# Mutations at the interface between a nanobody and an IrrE N-terminal-like protein

The nanobody covered a surface where helices lie beside an exposed β-strand on its target, an IrrE N-terminal-like domain-containing protein from Pseudomonadaceae. In the starting design, CDR3 paired with that strand through backbone hydrogen bonds and set side chains against nearby hydrophobic residues. All structures and binding outcomes were computed, not measured.

Target sequence: MIVSTQKAVEFAKQALQLAWDGNLPVKPEVIAQALVVFKKDDATGAVENVPIRVRRQNSFSLGTASGQASLENTSEGWAYFCDYNGDEISYRNRFTVAHELGHVLLRHVHEGKNRLRDSTFGNSDPVERAANTFAAELIMPEQKVREMFIGSPTVQQLAEAFGVSNAAMSYRLQNLGLVR

Starting nanobody: DVQLVESGGGLVQPGGSLRLSCAASGFTSSIKAMGWFRQAPGKEREFIGAIVLSGGSTYYADSEQGRFTISRDNSKNTLYLQMNSLRPEDTAVYYCAKWQYDERSKTFVYAKLYWGQGTLVTVSS

Co-folded model of the target and the binder:
């Protein structure tokens, strides 16, 4: 289980290298569904290829949660699920999917803890902080933000290009040291 | 962008050997692991094995039973698959791919999308 924010950034960059087509806005559902988690059982030598699926849910299924990451045994085998609330607006859905993918790739979801429900995306919990850090890097890739910032864009222009709120883009720029 | 190009396929008799190459070019410093897949006609793509680039640890599918060896030439950014004791069921198009790796959980992540042409290996008498 990975809770280091440095490792969270590294894994997000690797996911982008593996499965991103280079276009903005980043579509985390496309990235997630293009990935497979492979694990070999050292004791038996058995190999499992576990797909990642994105699943639209609603407020009835999720209650107060914004999303959830889970590992489930289906009729076609094991799969990870990144659930989002389809009743929310599109840029929140994008962040939620990226956040739940972070839980999967940072190994927060496994057989011993096969479900994580996300009621808020607070940073006081190290597990949630790592997933938030992963999501920010995935949907606002540092290299791409720096490239576009050279043209002296407004925050609104960047937010529109990346498909995020103005607040999210402002926070990202501060975290990257591009603004004060 | 990383480009991966497979080569070295061909026609070989049962019991023979063949070495496949995967040349990586472009921005290669971010790659953490690489691996091989194959796809026989009418079948699903099958995992063969992988190598962790930082330490050289290798992992193989059980179906290969020690017949295949993955190695790397760091100076040339090239991944190799040495295949020995080849059988007709090894006939397939062989692909290489880049992977994410987590050492603590021994877990790999790979993209299932096709990235290159592959290299055809035909094992027939």
């Amino acid at each position: 289980m990975i809770v280091s924010t440095q490792k969270a950034v590294e894994f997000a960059k690797q996911a982008l290298q593996l499965a991103w087509d280079g276009n903005l806005p980043v579509k985390p559902e496309v990235i997630a569904q293009a990935l497979v988690v492979f694990k070999k059982d050292d004791a038996t030598g058995a190999v499992e290829n576990v797909p990642i699926r994105v699943r639209r849910q609603n407020s009835f299924s999720l209650g107060t949660a914004s999303g959830q990451a889970s590992l489930e045994n289906t009729s076609e085998g094991w799969a990870y699920f990144c659930d989002y609330n389809g009743d929310e607006i599109s840029y929140r859905n994008r962040f939620t999917v990226a956040h739940e993918l972070g839980h999967v790739l940072l190994r927060h979801v496994h057989e011993g803890k096969n479900r994580l429900r996300d009621s808020t995306f607070g940073n006081s919990d190290p597990v949630e902080r790592a997933a938030n850090t992963f999501a920010a890097e995935l949907i606002m890739p540092e290299q791409k933000v720096r490239e576009m910032f050279i043209g002296s864009p407004t925050v609104q222009q960047l937010a529109e290009a990346f498909g995020v709120s103005n607040a999210a883009m402002s926070y990202r720029l501060q975290n990257l040291g591009l603004v004060r | 962008d990383v480009q991966l190009v497979e080569s070295g396929g061909g026609l070989v008799q049962p019991g023979g050997s063949l070495r496949l190459s995967c040349a990586a070019s472009g921005f290669t410093s971010s790659i953490k692991a690489m691996g091989w897949f194959r796809q026989a006609p009418g079948k699903e793509r099958e995992f063969i094995g992988a190598i962790v680039l930082s330490g050289g640890s290798t992992y193989y599918a059980d179906s290969e039973q020690g017949r295949f060896t993955i190695s790397r030439d760091n100076s040339k950014n090239t991944l190799y698959l040495q295949m020995n004791s080849l059988r007709p069921e090894d006939t397939a198009v062989y692909y290489c791919a880049k992977w994410q790796y987590d050492e603590r959980s021994k877990t790999f992540v790979y993209a299932k999308l096709y990235w290159g042409q592959g290299t055809l290996v035909t094992v027939s008498s």

Residues are numbered sequentially along each chain, not by an antibody scheme. Each variant was compared with its parent, the best design up to that point.

## 1. Tyr110 to Trp

The predicted effect of mutating binder Tyr110 to Trp was unfavorable. This CDR3 tyrosine had paired with the backbone of target Val36, rested against Val36 and Phe38, and hydrogen-bonded to Asn49. The variant could not be placed reliably, perhaps because the larger indole fitted the strand poorly.

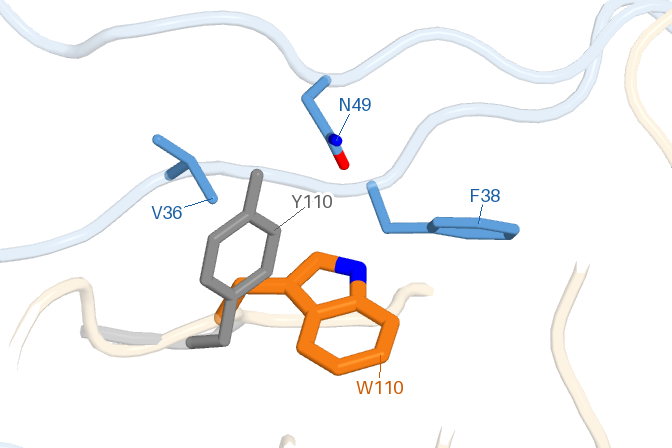
Binder Tyr110 (gray) to Trp (orange), with target Val36, Phe38 and Asn49 in blue. In every panel, a dashed line is a polar contact in that particular model; some don't hold up in repeat predictions, and the text doesn't count them.

## 2. Lys98 to Ile

With binder Lys98 changed to Ile, predicted affinity was lower. The CDR3 lysine had only grazed target Gln17 and Leu18, and the variant's position was uncertain, so the contacts did not explain the loss.

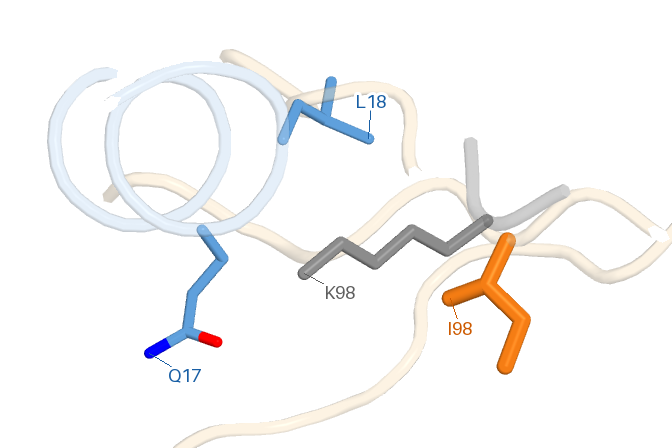
Lys98 to Ile, superimposed on the parent's pose, with target Gln17 and Leu18.

## 3. Val109 to Leu and Tyr110 to Gly

Combining binder Val109 to Leu with Tyr110 to Gly was a step backward in modelled binding. Val109 had lain against target Leu35 and Leu105, while glycine removed the ring covering target Val36 and Phe38. No dependable complex emerged, and the two effects could not be separated.

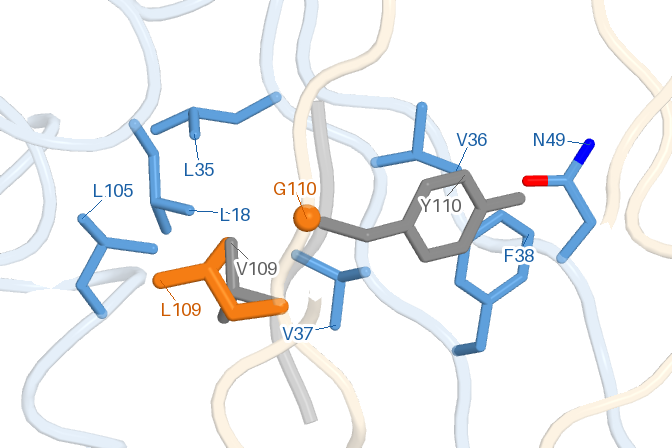
Val109 to Leu and Tyr110 to Gly, with target Leu35, Val36, Phe38 and Leu105.

## 4. Lys98 to Thr and Asp102 to Ile

When Lys98 to Thr and Asp102 to Ile were introduced into the parent, predicted binding weakened. Binder Asp102, in CDR3, had leaned on target Phe11. The variant had no reliable placement, as with the earlier Lys98 replacement, although either mutation could have been responsible.

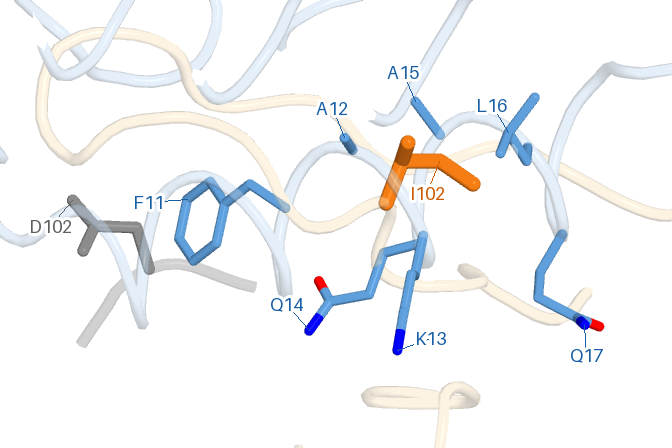
Asp102 to Ile, superimposed on the parent's pose, with target Phe11 through Gln17.

## 5. Gln100 to Gly

The computed verdict on binder Gln100 to Gly was essentially unchanged binding, and the parent was retained. The CDR3 glutamine had contacted target Phe11 and Gln14, hydrogen-bonding to both, whereas glycine only brushed Gln14 and Leu18. Binder Thr107 also left target Arg107, but a new hydrogen bond from the binder's Tyr101 backbone to target Gln14 may have compensated.

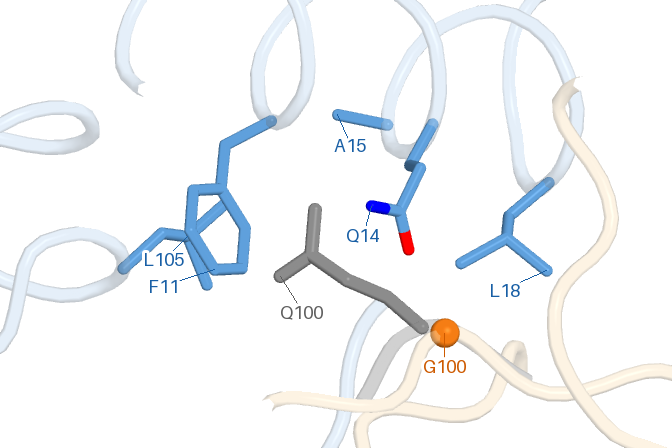
Gln100 to Gly, with target Phe11, Gln14 and Leu18.

## 6. Leu113 to Asn

Mutating binder Leu113 to Asn had a favorable predicted effect, and this variant became the parent. The CDR3 leucine had sat against target Ala34, which asparagine scarcely reached. No new contact explained the gain, though a neutral polar group may suit this edge of the interface.

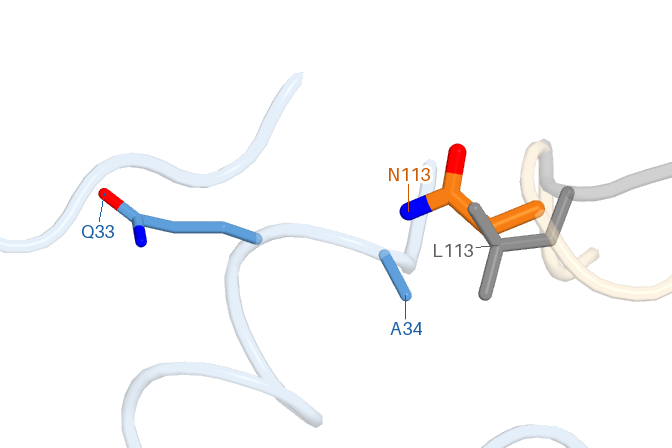
Leu113 to Asn, with target Gln33 and Ala34.

## 7. Tyr110 to Gln

Once binder Tyr110 was changed to Gln, expected affinity was far lower. The complex could not be modelled with confidence. Glutamine can form hydrogen bonds but has no ring to lay over target Val36 and Phe38, suggesting that polarity alone was insufficient.

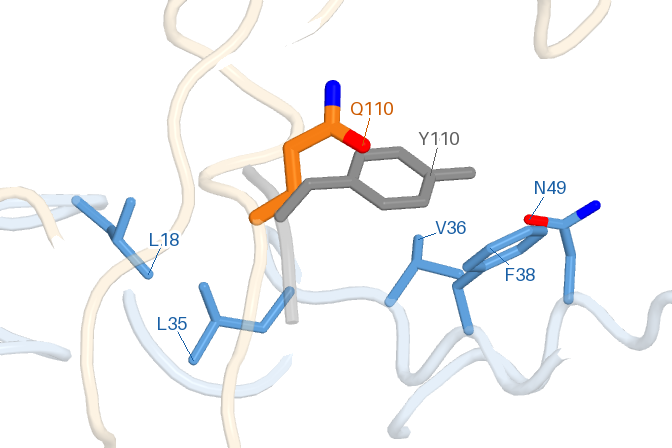
Tyr110 to Gln, superimposed on the parent's pose, with target Val36, Phe38 and Asn49.

## 8. Trp99 to Leu

In predicted binding, binder Trp99 to Leu was a large improvement, and it was carried forward. Both side chains met target Phe38 from CDR3, but new contacts formed elsewhere: binder Val109 with target Val37, and framework Phe47 and Asp62 with target Val47 and Gly45, respectively. The smaller hydrophobic residue may have let the nanobody settle closer.

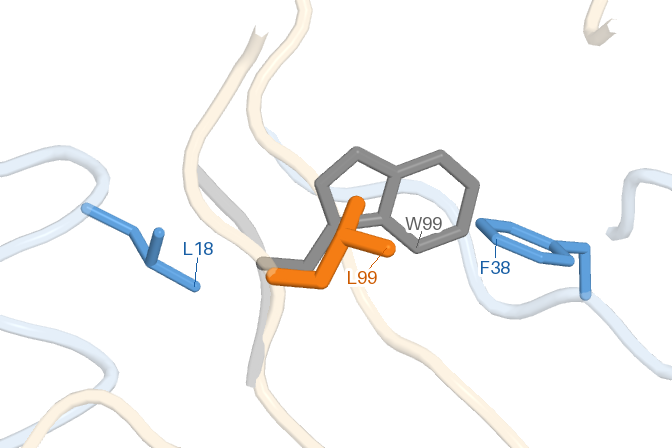
Trp99 to Leu, with target Leu18 and Phe38.

## 9. Tyr110 to Val

Introducing Tyr110 to Val into the new parent weakened modelled binding. Valine kept the backbone bond to target Val36 and the contact with Phe38, but no longer packed against Val36. Binder Leu99 and Phe108 also lost target Phe38, and binder Asp102 lost target Phe11, so the tyrosine may have supported neighboring contacts.

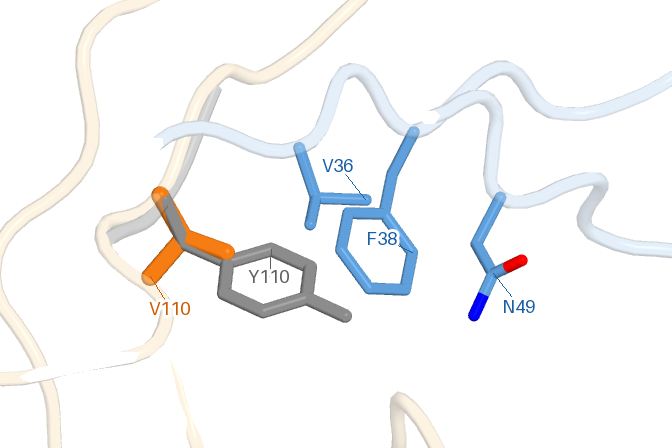
Tyr110 to Val, with target Val36, Phe38 and Asn49.

## 10. Glu103 to Asp and Ala111 to Pro

For binder Glu103 to Asp with Ala111 to Pro, the prediction was sharply reduced binding. CDR3 position 103 made no consistent contact in either form. Ala111 had nestled against target Leu18, while proline only skimmed Leu18, Ala34 and Leu35. Proline may have strained the paired strand, but its effect was not isolated.

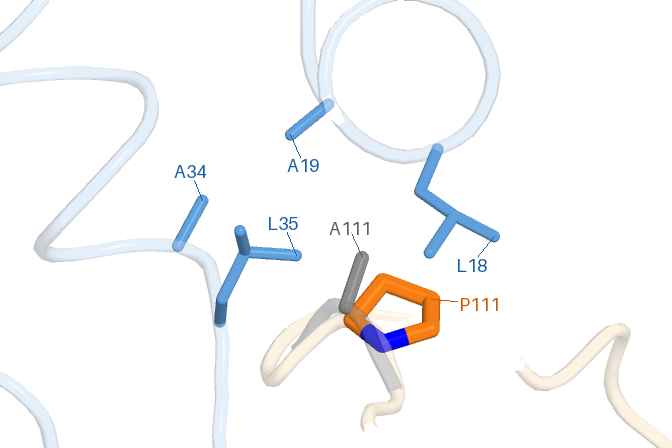
Ala111 to Pro, with target Leu18, Ala19, Ala34 and Leu35.

## 11. Asn113 to Glu

The computed effect of binder Asn113 to Glu was unfavorable. The light contact with target Ala34 disappeared, as did the packing of binder Val109 against target Val37. A longer, charged side chain may suit this edge less well than a neutral amide.

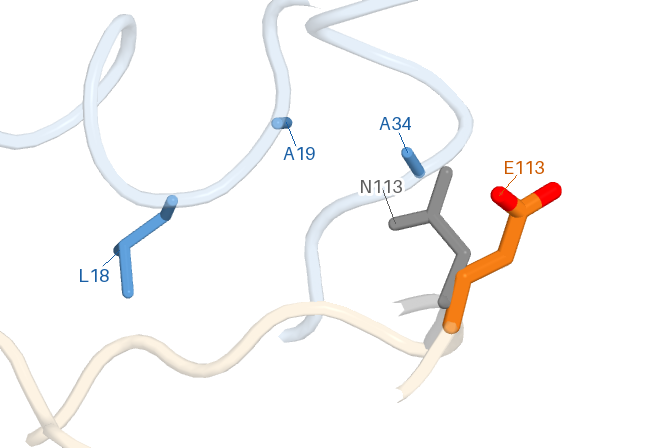
Asn113 to Glu, with target Leu18, Ala19 and Ala34.

## 12. Thr28 to Trp and Val109 to Leu

With Thr28 to Trp and Val109 to Leu in the binder, predicted affinity was much lower. CDR1 position 28 lost its faint contact with target Gln17. Leu109 exchanged target Val37 for Leu18, and binder Ser30 and Ile31 lost their contacts with the target helix. Extra bulk at either site could have displaced CDR1.

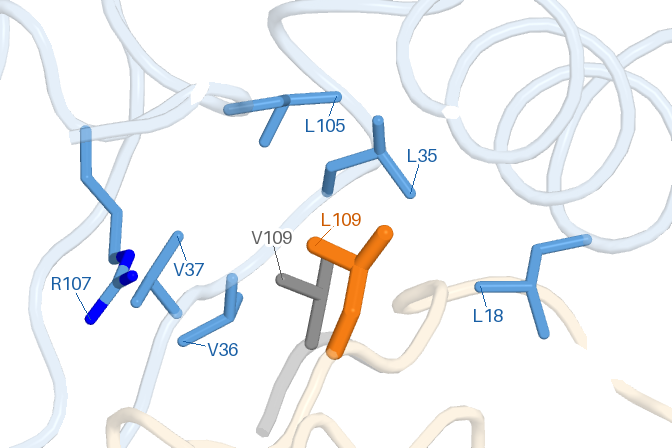
Val109 to Leu, with target Leu18, Leu35, Val37 and Leu105.

## 13. Tyr110 to Leu

Binder Tyr110 to Leu was a large step backward in predicted binding. The parent's pairing with target Val36 and packing against Phe38 gave way to an uncertain arrangement. Hydrophobicity alone apparently could not replace the tyrosine's shape.

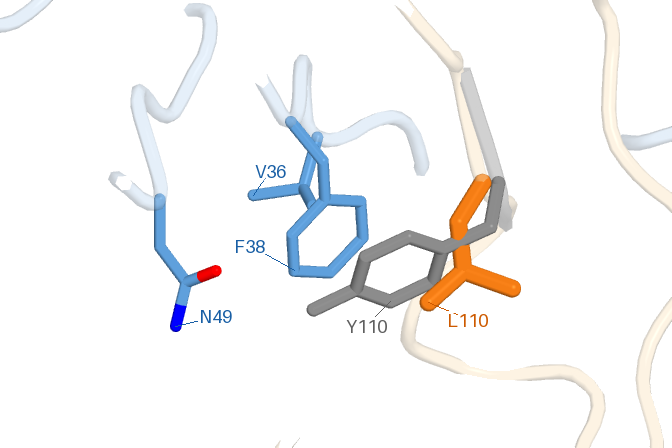
Tyr110 to Leu, with target Val36, Phe38 and Asn49.

## 14. Lys112 to Thr

When Lys112 to Thr was introduced into the parent, computed binding stayed about the same, and the mutation was not kept. Threonine preserved this CDR3 position's backbone pairing with target Ala34 and added another bond to it, but lost the bond to Gln33 and the packing against Ala34 and Val36. Gains elsewhere, including a salt bridge from binder Lys32 to target Glu10, may have offset this.

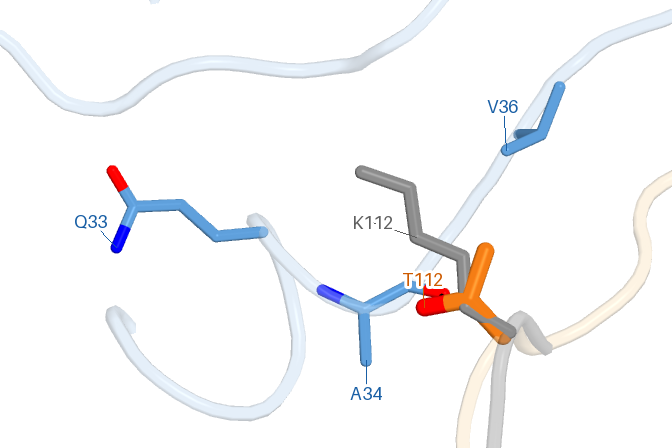
Lys112 to Thr, with target Gln33, Ala34 and Val36.

## 15. Val109 to Trp

The modelled verdict on binder Val109 to Trp was greatly reduced binding. Tryptophan kept target Leu35, Val37 and Leu105 and also reached Phe11, Gln14, Ala15 and Leu18. However, binder Ile31 and Lys98 lost target Gln17, and binder Asp62 lost target Gly45. The indole may have acted as a wedge, gaining local contacts at the expense of overall fit.

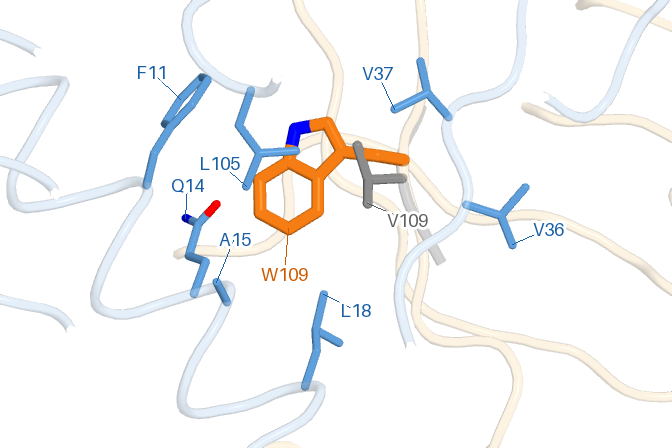
Val109 to Trp, with target Phe11, Gln14, Leu18, Val37 and Leu105.

## 16. Phe108 to Leu

Changing binder Phe108 to Leu had an unfavorable predicted effect. This CDR3 position still paired with and lay against target Phe38, but binder Ser30, Ile31 and Phe47 lost contacts elsewhere. The aromatic ring may have helped orient the nanobody.

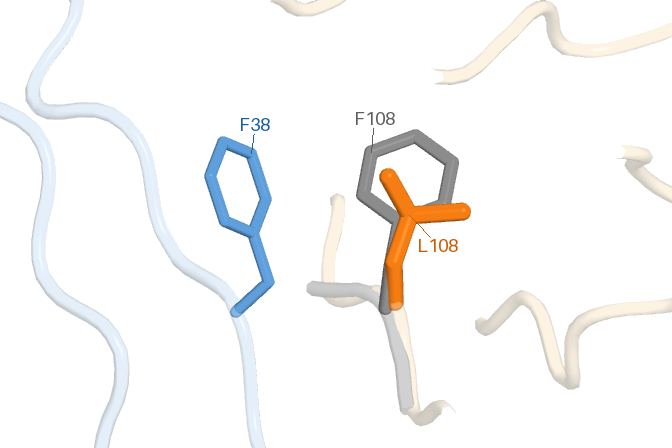
Phe108 to Leu, with target Phe38.

## 17. Ser105 to Trp and Phe108 to Asp

Once Ser105 to Trp and Phe108 to Asp were in the binder, expected affinity was far lower. In CDR3, tryptophan pressed against target Arg107, which serine had hardly reached, and aspartate kept the contacts with target Phe38. A charge beside that nonpolar ring was plausibly costly, although neither mutation was tested alone.

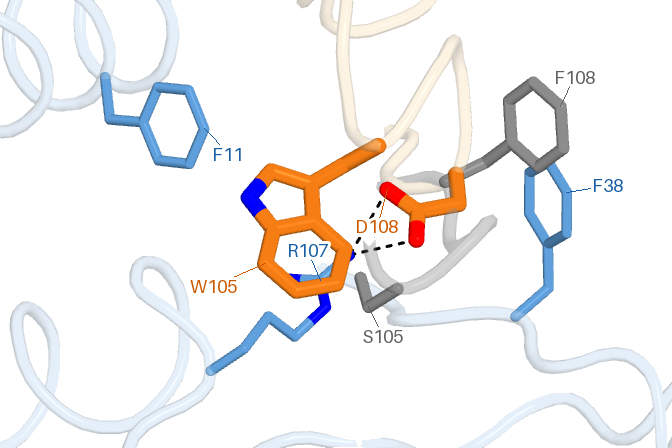
Ser105 to Trp and Phe108 to Asp, with target Phe11, Phe38 and Arg107.

## 18. Gln100 to Gly and Ala111 to Asn

In predicted binding, binder Gln100 to Gly with Ala111 to Asn improved on the parent, and both mutations were kept. Asn111 replaced alanine's packing against target Leu18 with a hydrogen bond to its backbone. Glycine gave up glutamine's packing against target Phe11 and Gln14 and its bond to Arg107, while binder Lys32 and Tyr101 engaged target Gln14 and binder Val109 reached target Leu18. Gln100 to Gly had been neutral in an earlier parent, suggesting that the gain came from Asn111 or from the combination.

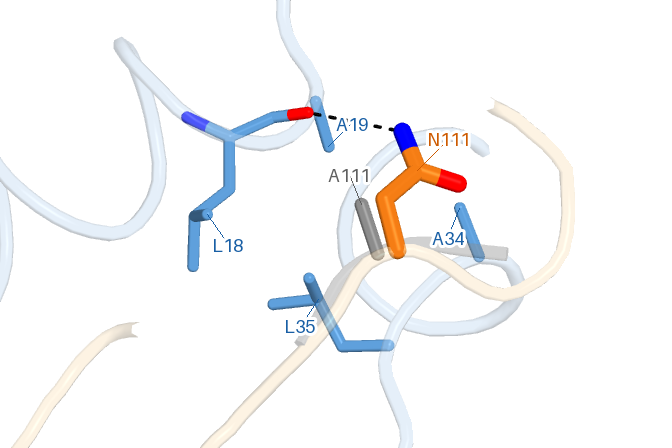
Ala111 to Asn, with target Leu18, Ala19, Ala34 and Leu35.

## Final design and interface preferences

The best design carried Trp99 to Leu, Gln100 to Gly, Ala111 to Asn and Leu113 to Asn. It was predicted to bind far better than the starting design, with a confidently modelled interface.

Final nanobody: DVQLVESGGGLVQPGGSLRLSCAASGFTSSIKAMGWFRQAPGKEREFIGAIVLSGGSTYYADSEQGRFTISRDNSKNTLYLQMNSLRPEDTAVYYCAKLGYDERSKTFVYNKNYWGQGTLVTVSS

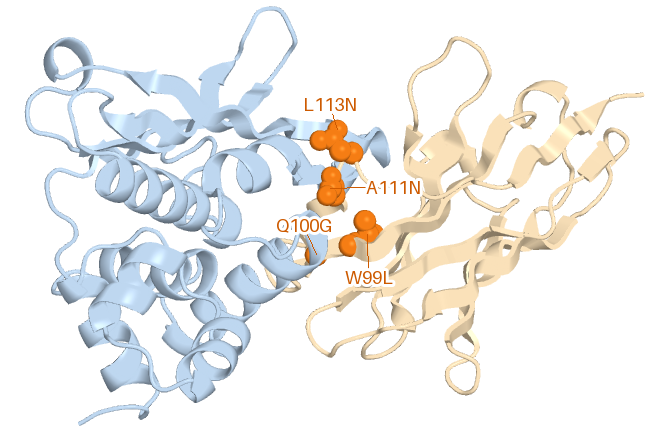
The final complex, with the target pale blue, the binder pale orange and side chains that differ from the start as orange spheres.

The predictions favored a CDR3 whose backbone at positions 108, 110 and 112 paired with target Phe38, Val36 and Ala34. Around target Phe38, they preferred aromatic Phe108 and Tyr110 and a medium-sized hydrophobic Leu99 in the binder, alongside framework Phe37 and Phe47. Toward the target helices, they favored a compact Val109 against target Leu18 and Leu105, with binder Lys98 and Asn111 hydrogen-bonding to the backbone of target Gln17 and Leu18. Neutral, polar Asn did best at binder position 113, while position 100 tolerated Gly and position 112 tolerated Thr.

The predictions argued against every tested replacement of binder Tyr110, and against Trp at 99 or 109, Ile at 98, Leu at 108 and Glu at 113. Asp at 108, Leu at 109 and Pro at 111 were also suspect, though each was tested only alongside another mutation.